Side-chain recognition between a helical minibinder and a thioredoxin domain

The target was a thioredoxin domain-containing protein from Burkholderiales, and the binder was a 75-residue miniprotein. All structures and outcomes described here were computed, and none was measured experimentally.

Target sequence: MLSLCAPLAAALEIVPFSAEALAQAQRADAPIALHFHSKSCGTCRLQAKAFEAMRADTGLALTLLVVDFDEDRETSRAFRVMAPGALIVLRGSVERARLLGVVEPERLRAALRSAL

Starting design: NPEQRRLLRRIRSKIRRLRRRARRARPSRREEFEEMLEALAEEVEEAEENGASEEILEHFLRSLQEIAEELEEAN

Folding the sequences together gives this model.
Amino acid sequence: MLSLCAPLAAALEIVPFSAEALAQAQRADAPIALHFHSKSCGTCRLQAKAFEAMRADTGLALTLLVVDFDEDRETSRAFRVMAPGALIVLRGSVERARLLGVVEPERLRAALRSAL
Amino acid sequence: NPEQRRLLRRIRSKIRRLRRRARRARPSRREEFEEMLEALAEEVEEAEENGASEEILEHFLRSLQEIAEELEEAN
């Protein structure tokens, strides 16, 4: 039985996007996610609230990088994101999930887990 | 939702118009604009499949307007 004693330090970490953090995850073949956020986006606020609540989920051992959709057009275009409210989940350089406009916590969590 | 359907129709119509304009752009810029519009069209299809809200769909229109302005400046 794999118990809830799996790595207790493993929690969803939510930090601002940096190219270095992304590159480091890619080099390590590690799970990482991108949330494209805009202050003028109510959907984004609901998504952020769901992610914050997921910090309590000890099974989500990955980093969520928050991309400023309004200020970082280069990153948005590099990932082919033309609207805020996108969640892209990667393992290393491989895209495992892409959701746009989804606010349901169960769907967001399932997407995050797809890279673990 | 009737409003989401109206926004999707507007988005798709604008994509078609911009694709026609992009095909008439200078050859050096044509591929760039066609690739941007193809990526946006693919993202719009995903947004519809996921039931994206009206505010998300309105951001697509804003992005299309930005592309239209870039295309106008390239001519």

The starting design lay with its second and third helices against the target. Binder residues Leu40, Glu43, Phe60 and Ser63 gathered around the target's Met82, while Ile56 and His59 rested on the target's Pro84. On one side, the binder's Glu42, Glu66 and Glu70 formed salt bridges with the target's Arg80, Arg73 and Arg77, respectively. On the other, the binder's Ser53 and Glu55 hydrogen-bonded to the target's Thr43. Each new design was built on the best one so far, called the reference, and compared with it.

1. With E55Q, predicted binding suffered. Glu55, early in the binder's third helix, had lain against the target's Cys41 and hydrogen-bonded to the backbone of Gly42 and Thr43, as well as to the Thr43 side chain. The glutamine variant could not be placed on the target with confidence. A carboxylate is well suited to the free backbone NH groups at the start of a helix, and a neutral amide was probably a poorer partner.

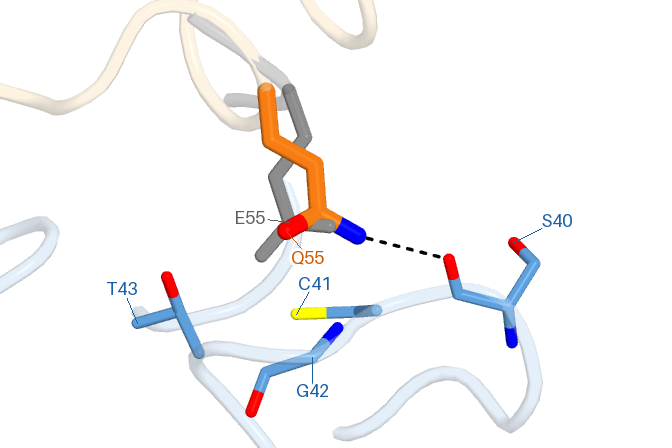
E55Q is shown near the target's Ser40, Cys41, Gly42 and Thr43, with the old side chain gray, the new one orange and target residues blue. Here and below, any dashes link polar atoms that lie close in one sampled model; the text counts only contacts that most of the models share.

2. The E70T variant was predicted to bind less tightly than the reference. Glu70, late in the binder's third helix, had formed a salt bridge with the target's Arg77. Threonine is short and uncharged, so it could not reproduce that pairing. This may account for the result, although the variant gave no reliable bound structure to examine.

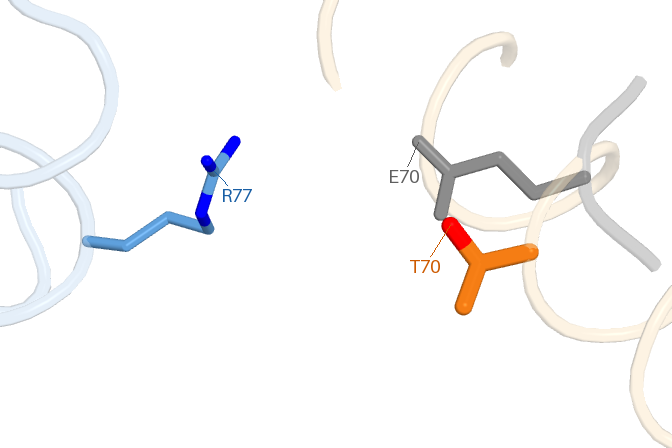
E70T is shown with the target's Arg77.

3. E38A left predicted binding essentially unchanged. Neither glutamate nor alanine at this position in the binder's second helix made lasting contact with the target. The binder's Glu43 lost its hydrogen bond to the backbone of the target's Met82, at no evident cost, and the swap was not kept.

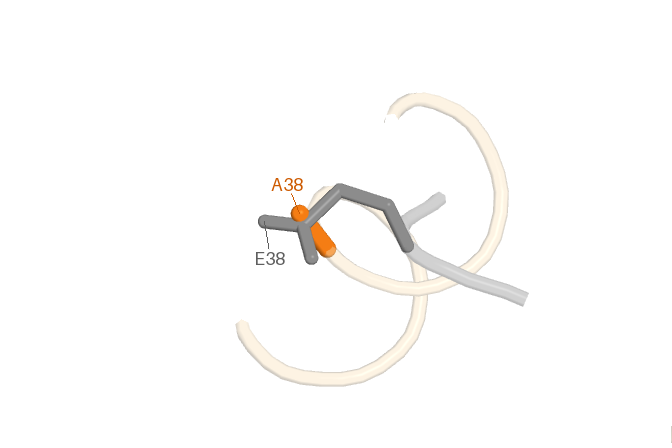
E38A is shown, with no target residue near enough to draw.

4. With E46G, computed binding was little affected. Glu46, in the binder's second helix, had leaned on the target's Arg98, whereas glycine made no sustained contact. That interaction apparently contributed little in this arrangement, and the starting design remained the reference.

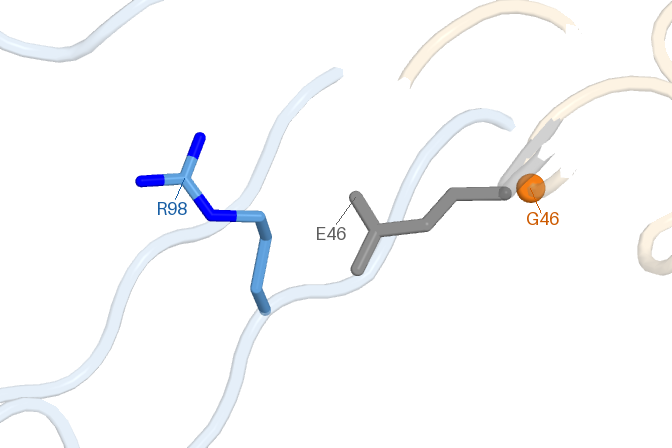
E46G is shown with the target's Arg98.

5. The A39S variant was predicted to bind more tightly than the reference, and took its place. Serine, in the binder's second helix, sat against the target's Arg80 just as alanine had. Elsewhere, the binder's Glu43 gained a hydrogen bond to the backbone of the target's Ala83, and the binder's Glu66 gained a salt bridge with the target's Arg77. The new hydroxyl had no identified partner, so any benefit may have come from a small shift in how the helices sat.

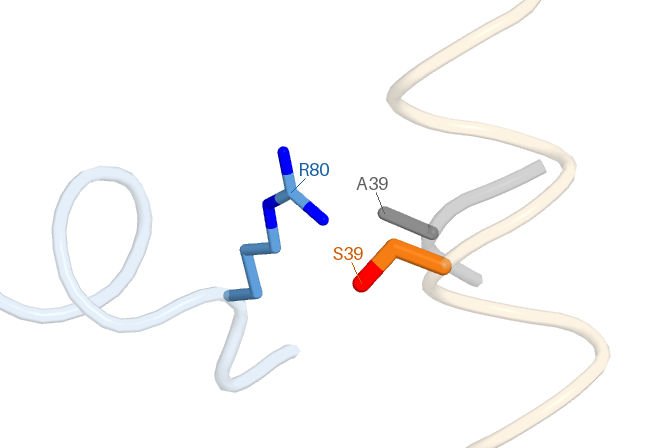
A39S is shown with the target's Arg80.

6. E43Q/I56M strengthened predicted binding, and both swaps were carried forward. In the binder's second helix, Glu43 had touched the target's Val81, Met82 and Leu100 and hydrogen-bonded to the backbone of Met82 and Ala83. Gln43 still lay against Met82 and Leu100, but bonded to the backbone of Arg80 and Met82. An amide can donate as well as accept hydrogen bonds, and it is easier to bury than a charge. In the third helix, Ile56 had touched the target's Thr43 and Pro84, while the longer Met56 reached Thr43, Leu100 and Gly101. The binder's Glu46 also gained a hydrogen bond to the target's Leu100 backbone, although its Ser53 and Glu55 lost bonds to the target's Thr43 and Gly42, respectively. Neither swap could be credited alone.

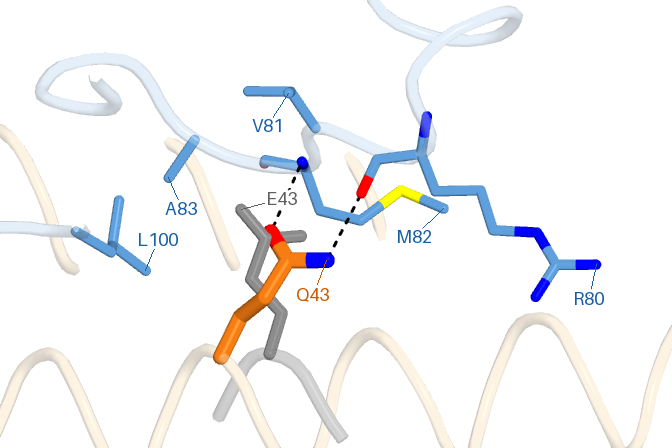
E43Q is shown with the target's Arg80, Val81, Met82, Ala83 and Leu100.

7. With L40V/E46G, predicted binding suffered badly. Valine at position 40 of the binder's second helix touched the target's Met82, as leucine had. Gly46 only grazed the target's Leu100, where glutamate had both packed and made a backbone hydrogen bond. E46G had been tolerated in design 4, but Glu46 had since acquired this new role, which may have made it harder to spare. Valine and glycine are also poor helix formers, and the two effects were not separated.

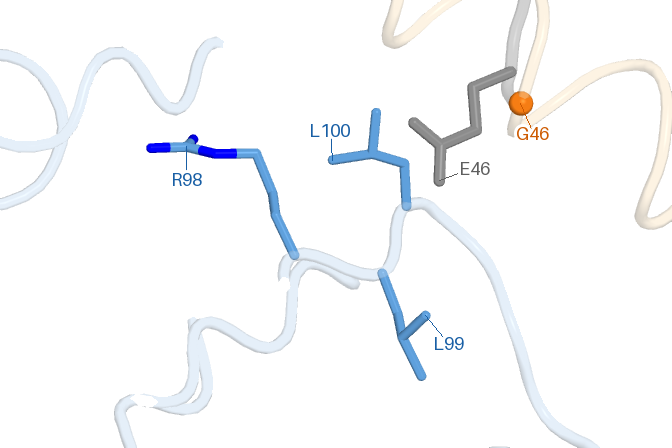
E46G is shown with the target's Arg98, Leu99 and Leu100.

8. The E70W variant was predicted to bind far less tightly than the reference. Tryptophan lay against the target's Arg77, but the salt bridge was gone, and the binder's Met36 lost contact with the target's Met82. Since a small polar residue and a large aromatic one had each fared poorly here, the negative charge was probably what mattered.

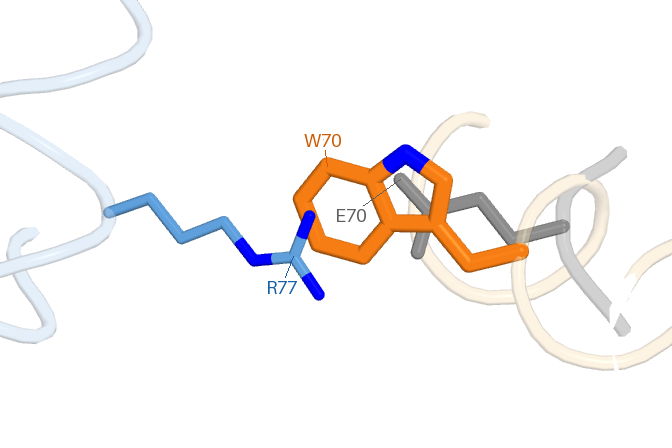
E70W is shown with the target's Arg77.

9. L40A strengthened predicted binding and gave the new reference. Alanine, like leucine, touched the target's Met82. Around it, the binder's Met36 moved from the target's Met82 to Arg77, and its Leu64 came into contact with Met82. The binder's Ser39 gained contact with the target's Arg80, while its His59 left the target's Ala83. A small, helix-favoring side chain plausibly gave Met82 room to settle between the helices, something the branched valine of design 7 may not have allowed.

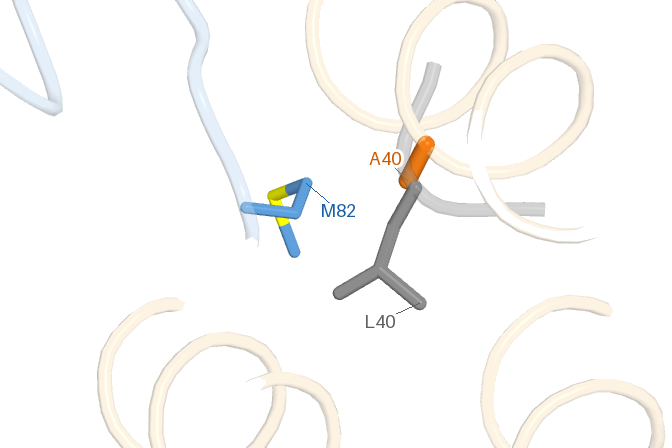
L40A is shown with the target's Met82.

10. With R29D, computed binding was about the same, and arginine was retained. The position lay in the loop between the binder's first two helices, where neither residue engaged the target steadily. Even a reversal of charge seemed to matter little there.

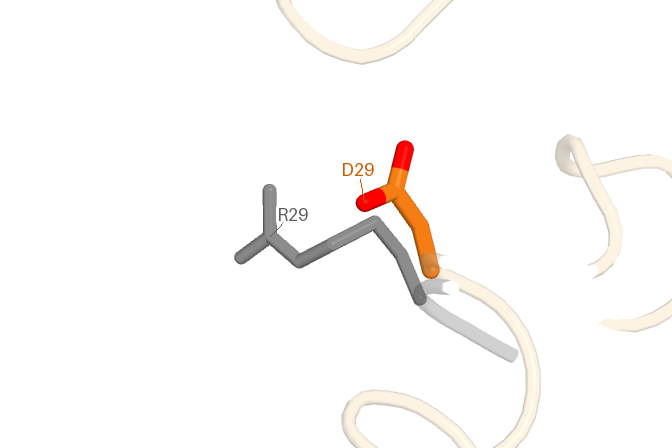
R29D is shown, with no target residue close enough to include.

11. The Q43F variant was predicted to bind much less tightly than the reference. Phenylalanine touched the target's Met82, Ala83 and Leu100, but could not make glutamine's hydrogen bonds to the backbone of Arg80 and Met82. Also lost were the salt bridge from binder Glu35 to target Arg80, the contact of binder Ala40 with target Met82, and the bond from binder Asn50 to the target's Leu100 backbone. Despite its hydrophobic surroundings, the position appeared to need a polar tip, and the bulky ring may have displaced its neighbors.

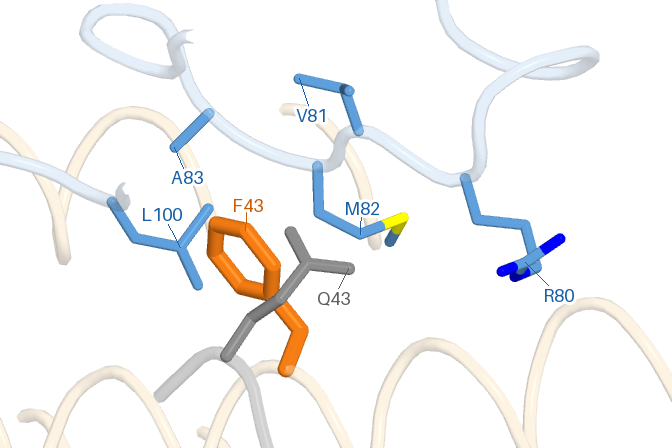
Q43F is shown with the target's Arg80, Val81, Met82, Ala83 and Leu100.

12. E32T/S63Q/E66T greatly weakened predicted binding. In the binder's third helix, Ser63 had hydrogen-bonded to the target's Arg73 and to the Met82 backbone, whereas Gln63 merely rested against the target's Phe69 and Met82. Thr66 only brushed the target's Arg73 and Arg77, giving up glutamate's salt bridge with Arg73. In the second helix, E32T removed a marginal contact with Arg77. The lost polar interactions were the likely cause, though no single swap was isolated.

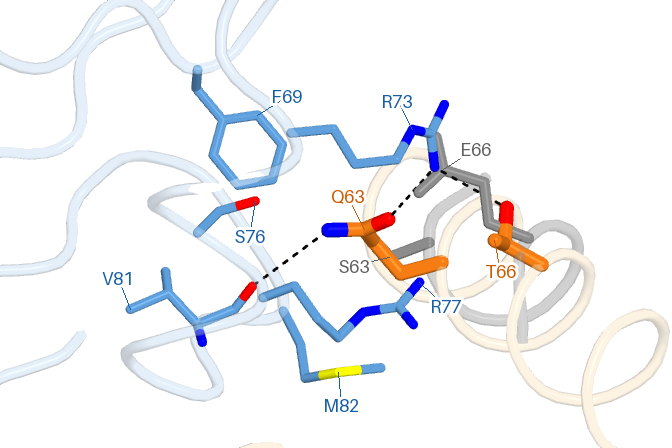
S63Q and E66T are shown with the target's Phe69, Arg73, Ser76, Arg77, Val81 and Met82.

13. With M36L/S39A/E58R, predicted binding improved, and all three swaps entered the reference. In the binder's second helix, Leu36 lay against the target's Arg77 and Arg80 as methionine had, and the restored Ala39 kept serine's contact with Arg80. Position 58, in the third helix, made no steady target contact before or after. The contacts therefore did not explain the gain, although they suggested that the serine from design 5 was dispensable in this setting.

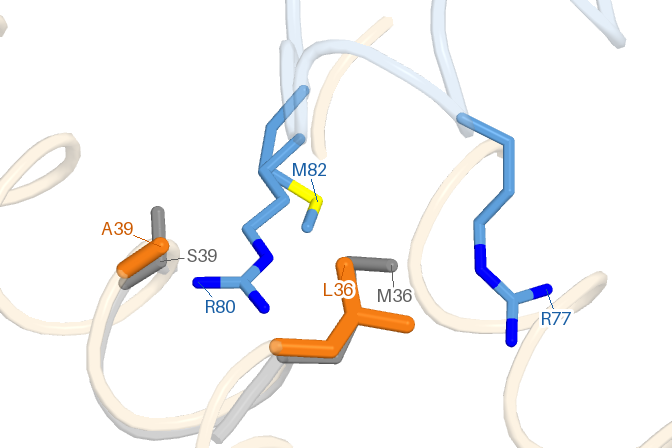
M36L and S39A are shown with the target's Arg77, Arg80 and Met82.

14. The A22V/H59F variant was predicted to bind less tightly than the reference. Position 22, in the binder's first helix, stayed clear of the target. His59, in the third, had hydrogen-bonded to the target's Ser40 while resting on Phe69 and Pro84. Phenylalanine kept that packing and added the target's Ser38 and Ala83, but lost the hydrogen bond. The binder's Ser63 also lost its bond to the target's Arg73. Extra packing apparently did not repay these losses, though A22V may have contributed by disturbing the fold.

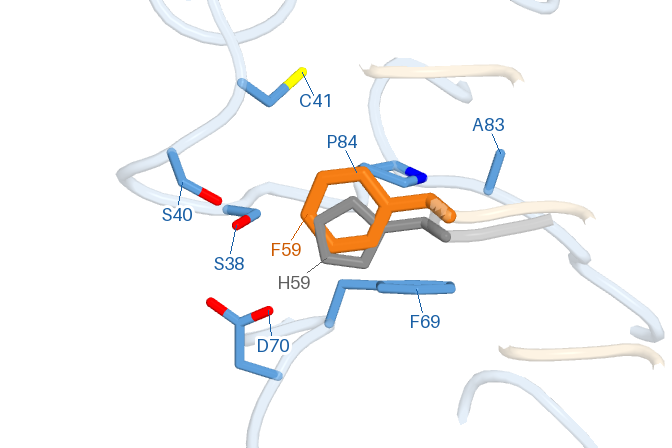
H59F is shown with the target's Ser38, Ser40, Cys41, Phe69, Asp70, Ala83 and Pro84.

15. L36N/M56N/F60I sharply weakened predicted binding. The binder's Asn36 only skimmed the target's Arg77 and Met82, where leucine had fitted against Arg77 and Arg80. Asn56 made glancing contact with the target's Ala83, Pro84 and Gly101, in place of methionine's packing against Thr43, Leu100 and Gly101. In the same helix, Ile60 met the target's Ala83 instead of covering Met82 as phenylalanine had. The binder's Glu46 also lost its bond to the target's Leu100 backbone. Together, the swaps probably stripped away too much nonpolar contact.

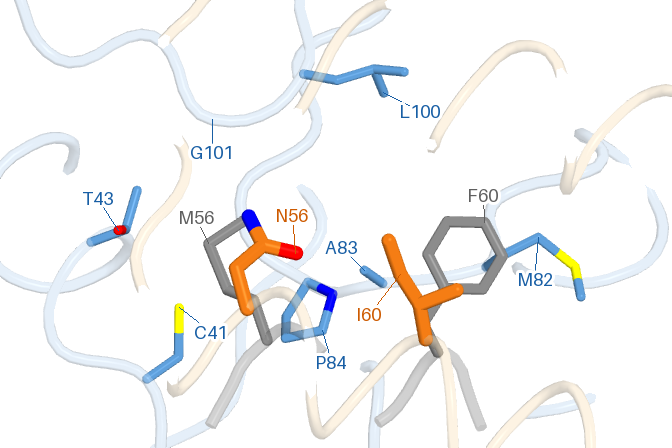
M56N and F60I are shown with the target's Cys41, Thr43, Met82, Ala83, Pro84, Leu100 and Gly101.

16. With E73A, computed binding hardly changed, and the reference stood. Neither residue at this position, near the end of the binder's third helix, held any contact with the target. The binder's His59 gained a hydrogen bond to the target's Ser38, without evident benefit.

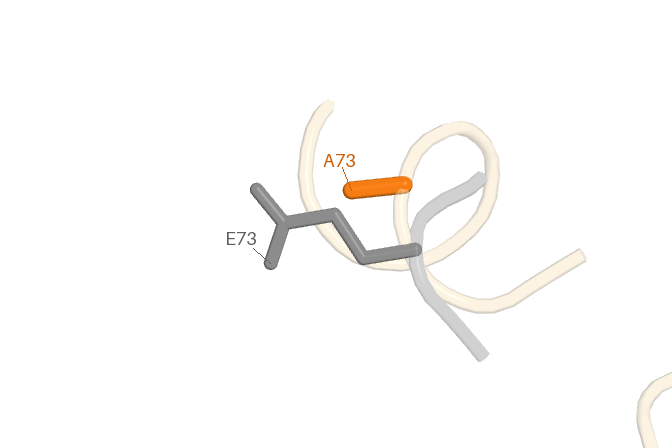
E73A is shown, with no target residue within drawing range.

17. The R21E/H59F/I67L variant was predicted to bind far less tightly than the reference. Position 21, in the binder's first helix, did not engage the target. Phe59 touched the target's Ser38, Ser40, Cys41 and Pro84, but lacked histidine's bond to Ser40 and its contact with Phe69. The bond from binder Ser63 to target Arg73 again disappeared. In the third helix, Ile67 had rested on the target's Met82, whereas leucine only grazed Met82 and Arg77. This looser fit may explain why the loss exceeded that in design 14, although an effect of R21E could not be excluded.

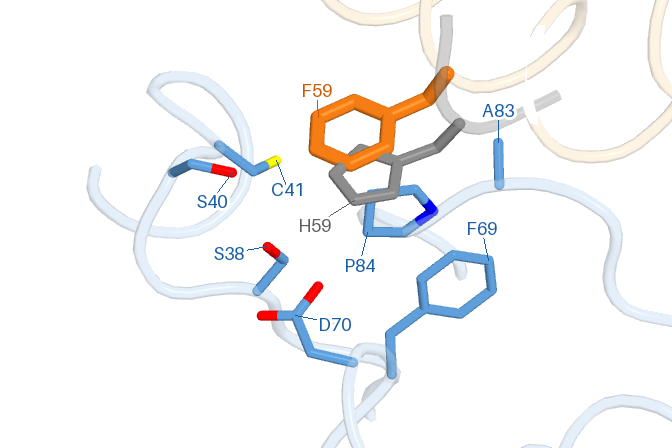
H59F is shown among the target's Ser38, Ser40, Cys41, Phe69, Asp70, Ala83 and Pro84.

The best overall was design 13, which differed from the start by M36L/L40A/E43Q/I56M/E58R. It was predicted to bind far better than the starting design, and its interface was modelled with confidence.

Final design: NPEQRRLLRRIRSKIRRLRRRARRARPSRREEFEELLEAAAEQVEEAEENGASEEMLRHFLRSLQEIAEELEEAN

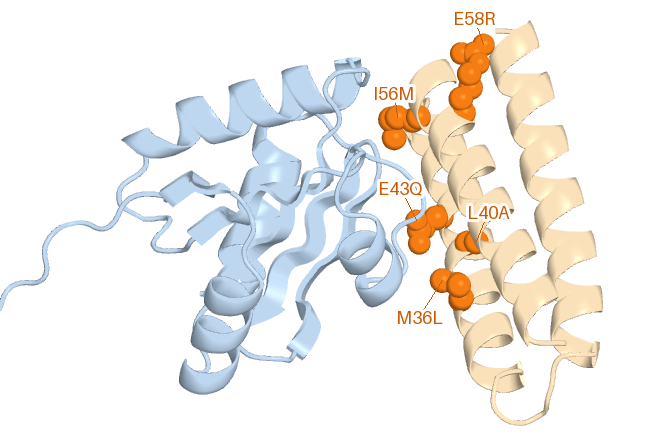
The whole final complex is shown with the target pale blue, the binder pale orange and the side chains that differ from the start as orange spheres.

The predictions favored a binder that enclosed the target's Met82 with nonpolar side chains while satisfying the nearby backbone. On the binder, this meant a small Ala40 alongside Phe60 and Ile67, with Gln43 and the compact Ser63 supplying backbone hydrogen bonds. The binder's Met56 and Glu46 covered the target's strand around Leu100, and its Leu36 lay along the target's Arg77 and Arg80.

Around this center, the predictions favored glutamates at binder positions 70 and 66, facing the target's Arg77 and Arg73, and at 55, facing the backbone near the target's Gly42. They also favored a ring able to hydrogen-bond at binder position 59. The evidence was most direct for positions 40, 43, 55 and 70, which were each changed alone, while the other preferences rested on combined swaps. The changes to avoid were neutralizing the binder's Glu55 or Glu70, trading the hydrogen bonds of Gln43 or His59 for aromatic bulk, and putting short polar residues in place of nonpolar packing. Binder positions 29, 38 and 73, which made no steady target contact, offered little to gain or lose.